# Shaping a nanobody against CheW

The target is the chemotaxis protein CheW from Desemzia. Its site spans strands, helices and loops, mixing nonpolar patches with polar and charged side chains.

CheW sequence: MQIVMFTIKDNYYAIESKNVEEITQQLTWTPVPNAPKWVQGLINLRGEVLTLINFQQLLYPDGEEKDLCYNRSIILSTDKGKVALMVDNVEEVTQVEPSAIELADKNAQEKVAGVISIKEKLVSMLNLDALLPKSEGE

Starting nanobody: QVQLVESGGGLVQAGGSLRLSCAASRSISSNIVLGWYRQAPGKQRELVADIRGDGSTNYADSVKGRFTIARDNAKNTAYLQMNSLKPEDTAVYYCNARDQEINIILLWGQGTQVTVSS

Predicted complex (target, then binder):
Amino acid sequence: MQIVMFTIKDNYYAIESKNVEEITQQLTWTPVPNAPKWVQGLINLRGEVLTLINFQQLLYPDGEEKDLCYNRSIILSTDKGKVALMVDNVEEVTQVEPSAIELADKNAQEKVAGVISIKEKLVSMLNLDALLPKSEGE
Amino acid sequence: QVQLVESGGGLVQAGGSLRLSCAASRSISSNIVLGWYRQAPGKQRELVADIRGDGSTNYADSVKGRFTIARDNAKNTAYLQMNSLKPEDTAVYYCNARDQEINIILLWGQGTQVTVSS
Repeated sequence: MQIVMFTIKDNYYAIESKNVEEITQQLTWTPVPNAPKWVQGLINLRGEVLTLINFQQLLYPDGEEKDLCYNRSIILSTDKGKVALMVDNVEEVTQVEPSAIELADKNAQEKVAGVISIKEKLVSMLNLDALLPKSEGE
Repeated sequence: QVQLVESGGGLVQAGGSLRLSCAASRSISSNIVLGWYRQAPGKQRELVADIRGDGSTNYADSVKGRFTIARDNAKNTAYLQMNSLKPEDTAVYYCNARDQEINIILLWGQGTQVTVSS
């Protein structure tokens, strides 16, 4: 399978490339009053308005807000439209063997589908459903 | 494959010491927390100690002053020095790796048995 590898700080993450529409540079975003913390804001991508997601806040809502270095957007396709994932850097797009992916712990699988080694680094394969919340009412 | 491998378990008399090692087979960042949990028969798995890449530590109250966790980032290894061992420390000890940025335990080791005889 083909994956997109990216970073938040020093931690490495990946998602399947089939869910990735494109990768852009940082985009100007507009805050949304009273939105959840994981909604960084709204972006305009060629006339289309997308939600910019702070996935650290989405996956770890009790964590302290930290300065994230926003250098890239990963545009994800969903059944209900597109969303943008706010990341520090995109490292590479590469092929991985599905058999090389260790299943994450069962309690982690809602958020992390598996763990893989890429260039001797631990990389967490994120579960796409965890990155695409449907509503605050879950 | 990314694995956590524990070693150093065994049988020891009460009052004795053991040193457990947990080695990651791949490079891990300072934002991955290495931790030790233990599970006695019929009990739930409980935190013993953990350590971040910056050296920050956390201990369960039951082991404070007796156990010391340390980390060698260059070797991707955490060590648990267990002193003044008691029969109630008898358990399977498991290492884990937790991504602190998303607060998720990613991997568990296979476990190593520690048995403290009275």

All structures and outcomes here are computational predictions, not measured in any experiment. Numbering is sequential along each chain, with no antibody scheme. Each round alters the baseline, the best nanobody so far, in its binding loops CDR1 or CDR3.

## 1. What does glutamate in place of Asp99 do?

The variant is far less likely to bind, by the model. Asp99, in CDR3, hydrogen-bonds to CheW's Asn11 and Tyr13 and rests against that tyrosine. Glutamate keeps the charge but yields no reliable pose, suggesting that these bonds need aspartate's exact reach.

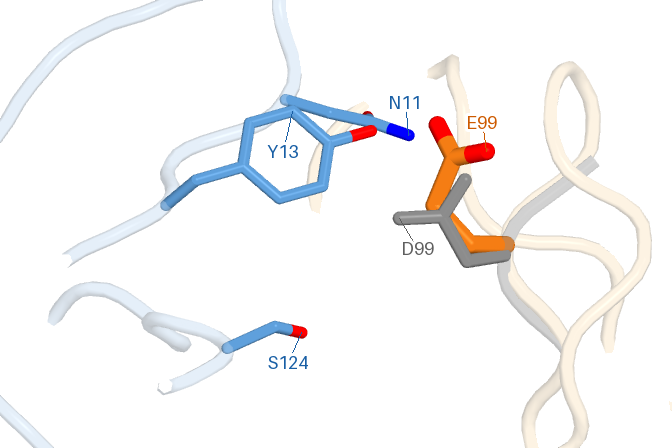
Glutamate (orange) in place of Asp99 (gray), overlaid on the earlier pose, with CheW's Asn11, Tyr13 and Ser124 (blue). Each close-up shows one of several predicted models, with close polar atoms joined by dashes; some don't hold up in repeat predictions, and the text doesn't count them.

## 2. How does threonine in place of Asn103 fare?

It comes out far behind in the prediction. Asn103, in CDR3, lies against CheW's Tyr60, whereas the variant cannot be placed with confidence. A flat amide may suit that ring better than branched threonine.

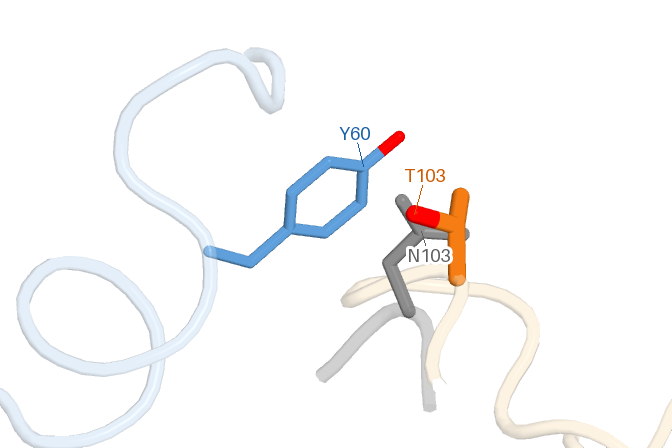
Threonine in place of Asn103, overlaid on the earlier pose beside CheW's Tyr60.

## 3. What about glutamate in place of Ile32?

By the model, binding becomes much less likely. Ile32, in CDR1, only grazes CheW's Asn11, so its contacts do not explain why the variant lacks a dependable pose.

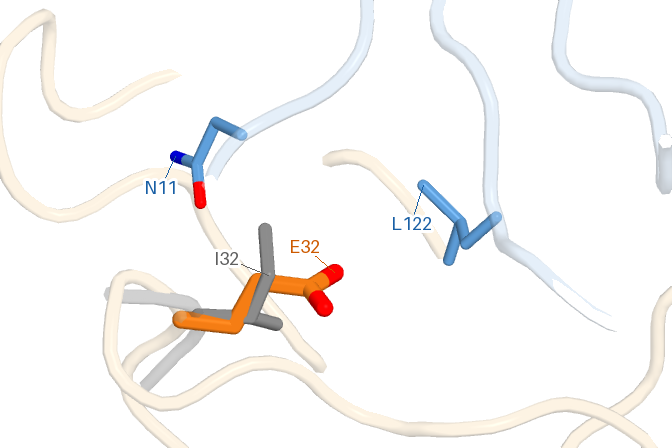
Glutamate in place of Ile32, overlaid on the earlier pose near CheW's Asn11 and Leu122.

## 4. What follows from isoleucine in place of Leu106?

The design falls far behind in the prediction. Leu106, in CDR3, touches CheW's Val112 and shares a backbone hydrogen bond with its Asp105. Isoleucine leaves the pose uncertain despite being equally nonpolar, so shape probably matters.

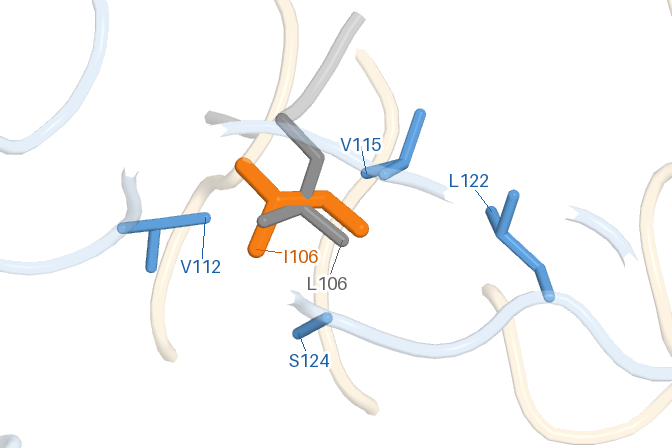
Isoleucine in place of Leu106, with CheW's Val112, Val115, Leu122 and Ser124.

## 5. What do asparagine in place of Ser29 and glutamate in place of Gln100 do?

Together they come out ahead in the prediction, and both enter the baseline. In CDR1, position 29 trades a hydrogen bond to CheW's Asn11 for one to the backbone of its Leu122. In CDR3, position 100 still skims the target's Tyr60 and now its Asn11 too.

Nearby, the nanobody's Asn31 and Ile32 gain packing, while its Arg26 and Ser27 lose hydrogen bonds and its Val2 loses a contact. Neither substitution can be credited alone.

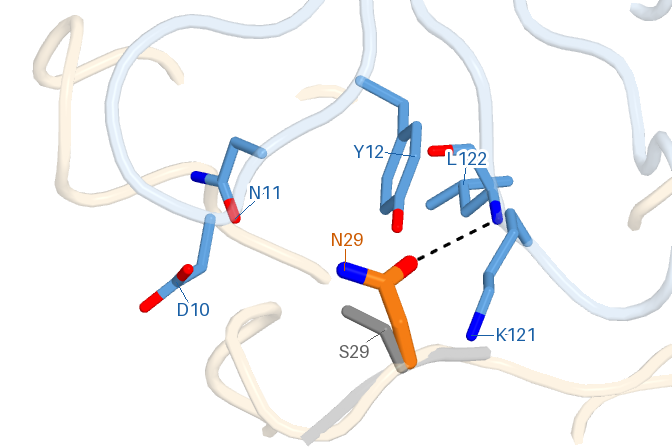
Asparagine in place of Ser29, with the old binder overlaid on the new pose near CheW's Asp10, Asn11 and Leu122.

## 6. How does valine in place of Ile104 compare?

This nanobody is more likely to bind, by the model, and becomes the baseline. Either side chain at this CDR3 position meets CheW's Ala108 and Lys111, but the nanobody's Ile102 now adds a backbone hydrogen bond to that lysine. The smaller valine may let the loop settle closer.

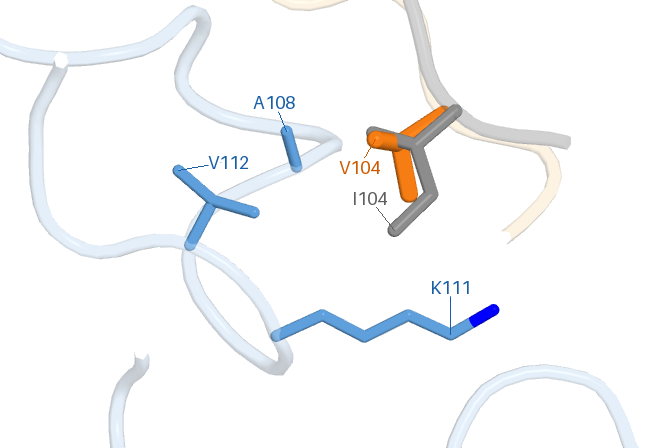
Valine in place of Ile104, with CheW's Ala108, Lys111 and Val112.

## 7. What happens with phenylalanine in place of Leu106?

The prediction puts it far behind. Leu106 now nestles against both Val112 and Val115 of CheW. Phenylalanine gives no trustworthy pose, perhaps because its rigid ring fits poorly there.

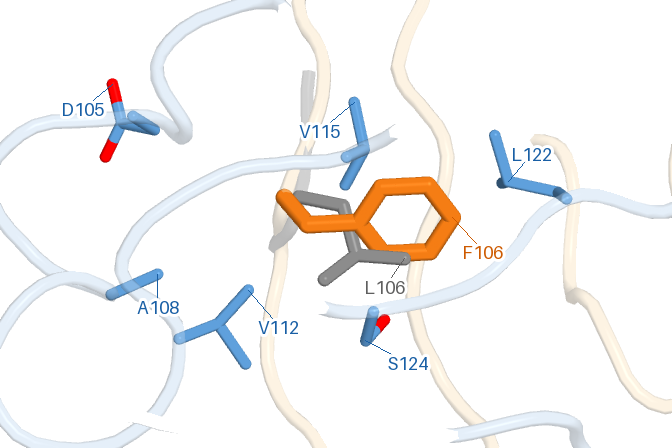
Phenylalanine in place of Leu106, overlaid on the earlier pose near CheW's Asp105, Val112 and Val115.

## 8. What about histidine in place of Asp99?

Binding is far less likely, by the model. Aspartate's hydrogen bonds to CheW's Asn11 and Tyr13 give way to an uncertain complex. Histidine can also hydrogen-bond, but its ring presumably cannot mimic a compact, negative carboxylate.

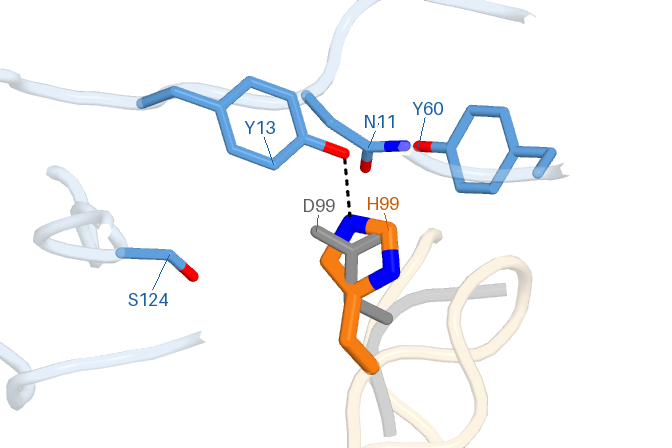
Histidine in place of Asp99, with CheW's Asn11, Tyr13, Tyr60 and Ser124.

## 9. How do glycine in place of Asn29 and leucine in place of Glu101 fare?

They come out about level in the prediction, and the baseline stays. Asn29 by now only brushes CheW, and glycine makes no lasting contact. In CDR3, leucine gives up Glu101's salt bridge to the target's Lys66, keeps the contact with its Lys9 and the backbone hydrogen bond to its Gln56, and adds packing against its Ile8 and Asn11. New packing may offset the lost charge pair.

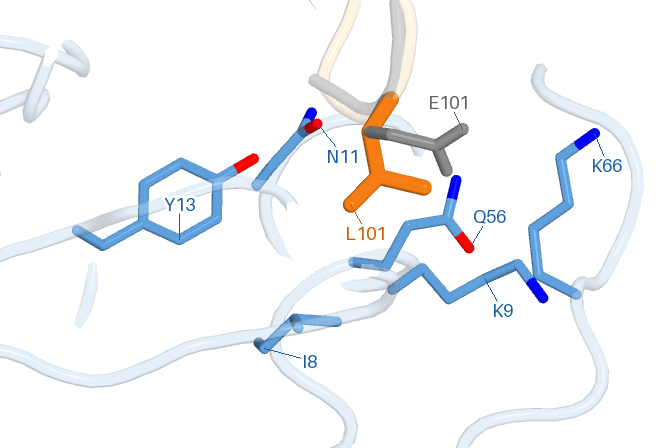
Leucine in place of Glu101, with CheW's Ile8, Lys9, Asn11, Gln56 and Lys66.

## 10. What does arginine in place of Asn31 do?

It leaves the nanobody much less likely to bind, by the model. Asn31, in CDR1, leans on CheW's Asp10. Arginine might seem a natural partner for that acid, yet no convincing pose emerges, possibly because of its bulk or the target's neighbouring, positive Lys9.

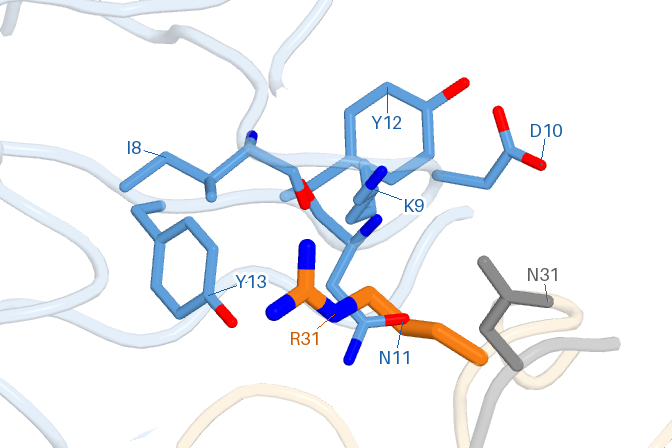
Arginine in place of Asn31, overlaid on the earlier pose near CheW's Lys9, Asp10 and Asn11.

## 11. What comes of glycine in place of Asp99 with phenylalanine in place of Leu107?

The pair lands far behind in the prediction. In the baseline's CDR3, Asp99 bonds to CheW's Asn11 and Tyr13, and Leu107 touches the target's Val115. The variant has no reliable placement. Losing the carboxylate is a plausible cause, though phenylalanine may contribute.

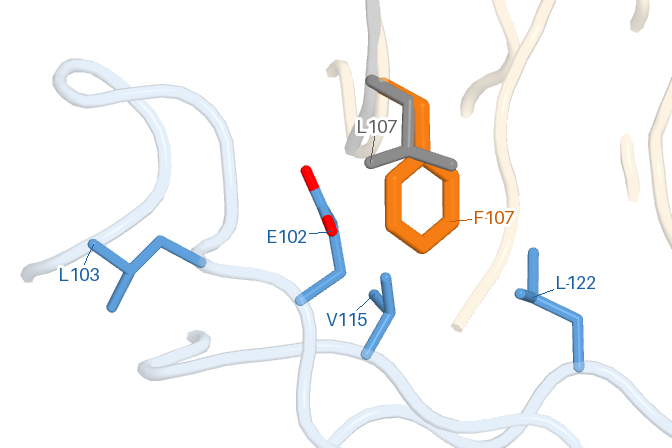
Phenylalanine in place of Leu107, overlaid on the earlier pose near CheW's Glu102, Leu103 and Val115.

## 12. What about glutamate in place of Ser27 with lysine in place of Leu106?

By the model, this design is far less likely to bind. Ser27, in CDR1, sits against CheW's Glu120, and Leu106 against the target's Val112 and Val115. With both replaced, the pose is unresolved. Setting acid beside acid could be responsible, as could putting a charge on a nonpolar patch.

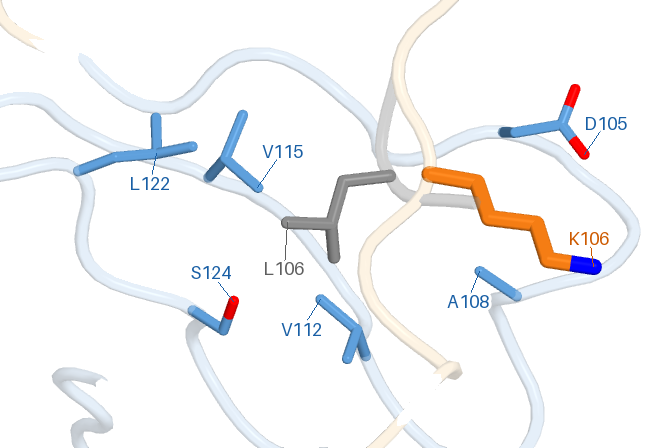
Lysine in place of Leu106, overlaid on the earlier pose near CheW's Asp105, Val112 and Val115.

## 13. How does glycine in place of Val104 compare?

It comes out far behind in the prediction. Valine rests on CheW's helical Ala108 and Lys111, while glycine holds no steady contact. Trimming isoleucine to valine preserves that packing, but removing the side chain loses it and may also loosen the loop.

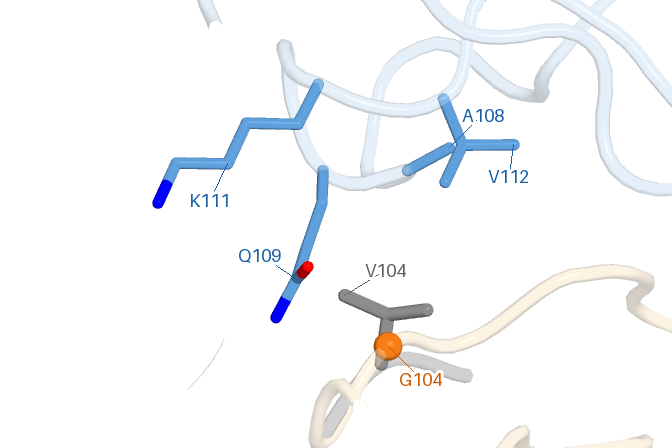
Glycine in place of Val104, with CheW's Ala108, Gln109, Lys111 and Val112.

## 14. What happens with valine in place of Arg26?

The variant comes out ahead in the prediction and becomes the baseline. Arg26, in CDR1, forms a salt bridge with CheW's Glu120 in the starting design, but by now only lies against the target's Ser117. Valine keeps that contact and adds CheW's Leu122, which probably suits a compact nonpolar group.

The nanobody's Ser27 also regains a backbone hydrogen bond with CheW's Glu120, and the framework's Val2 again meets CheW's Val115, though the nanobody's Asn31 loses its packing.

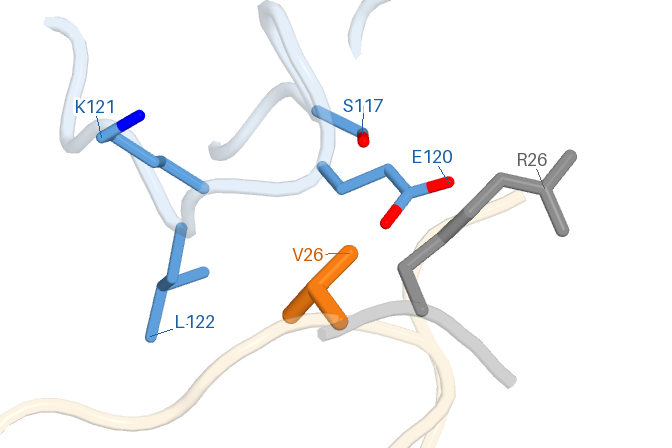
Valine in place of Arg26, with CheW's Ser117, Glu120, Lys121 and Leu122.

## 15. What do arginine in place of Asn31 and leucine in place of Ile102 do?

They make binding less likely, by the model, and are not kept. In CDR3, leucine preserves isoleucine's contacts with CheW's Tyr13, Leu59 and Lys111. Where Asn31 hardly reaches the target, arginine presses on its Asn11 and brings positive charge near its Lys9. The nanobody's Glu101 also switches its salt bridge from CheW's Lys66 to Lys9. Repulsion would fit round 10, but this round does not separate the substitutions.

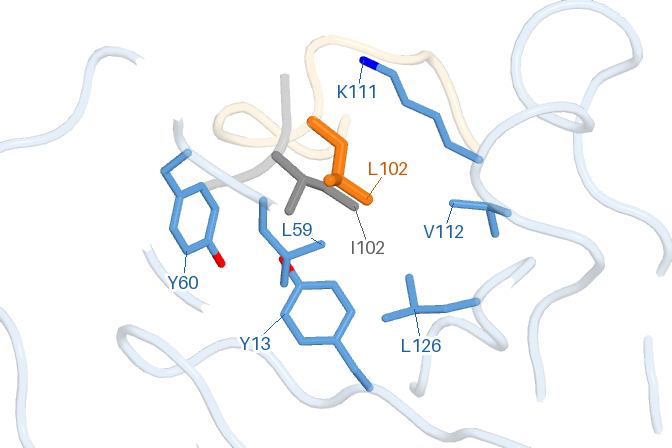
Leucine in place of Ile102, with CheW's Tyr13, Leu59, Tyr60 and Lys111.

## Which design leads overall?

The round 14 design comes out far ahead of the start in the prediction. It carries valine in place of Arg26, asparagine in place of Ser29, glutamate in place of Gln100 and valine in place of Ile104.

Final nanobody: QVQLVESGGGLVQAGGSLRLSCAASVSINSNIVLGWYRQAPGKQRELVADIRGDGSTNYADSVKGRFTIARDNAKNTAYLQMNSLKPEDTAVYYCNARDEEINVILLWGQGTQVTVSS

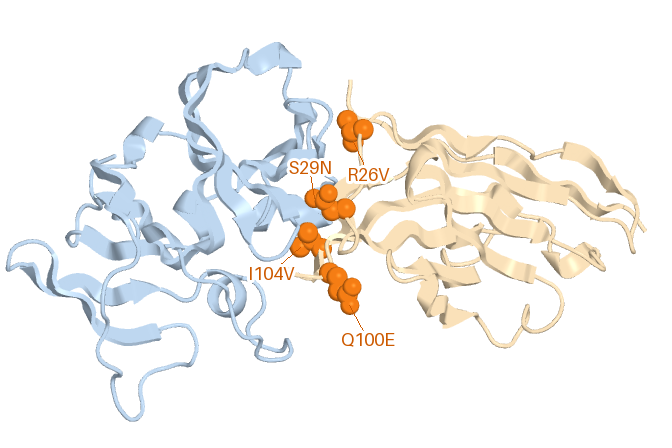
The final complex, with CheW pale blue, the nanobody pale orange and side chains that differ from the start as orange spheres.

## What does CheW want from a binder?

The predictions favor a closely fitted CDR3: a short carboxylate at 99 for CheW's Asn11 and Tyr13, asparagine at 103 for its Tyr60, valine at 104 for its Ala108 and Lys111, and leucine at 106 for its Val112 and Val115. The nanobody's position 101 appears more tolerant.

In CDR1, they favor a small nonpolar residue at 26, joining Ile28 and Ile32 around the target's Leu122. Backbone hydrogen bonds from the nanobody's Ser27 and Leu106 support both loops in the modelled complex.

The predictions argue against replacing the nanobody's Asp99 or Leu106, even with close relatives, and against threonine at 103, glycine at 104, glutamate at 32 or arginine at 31.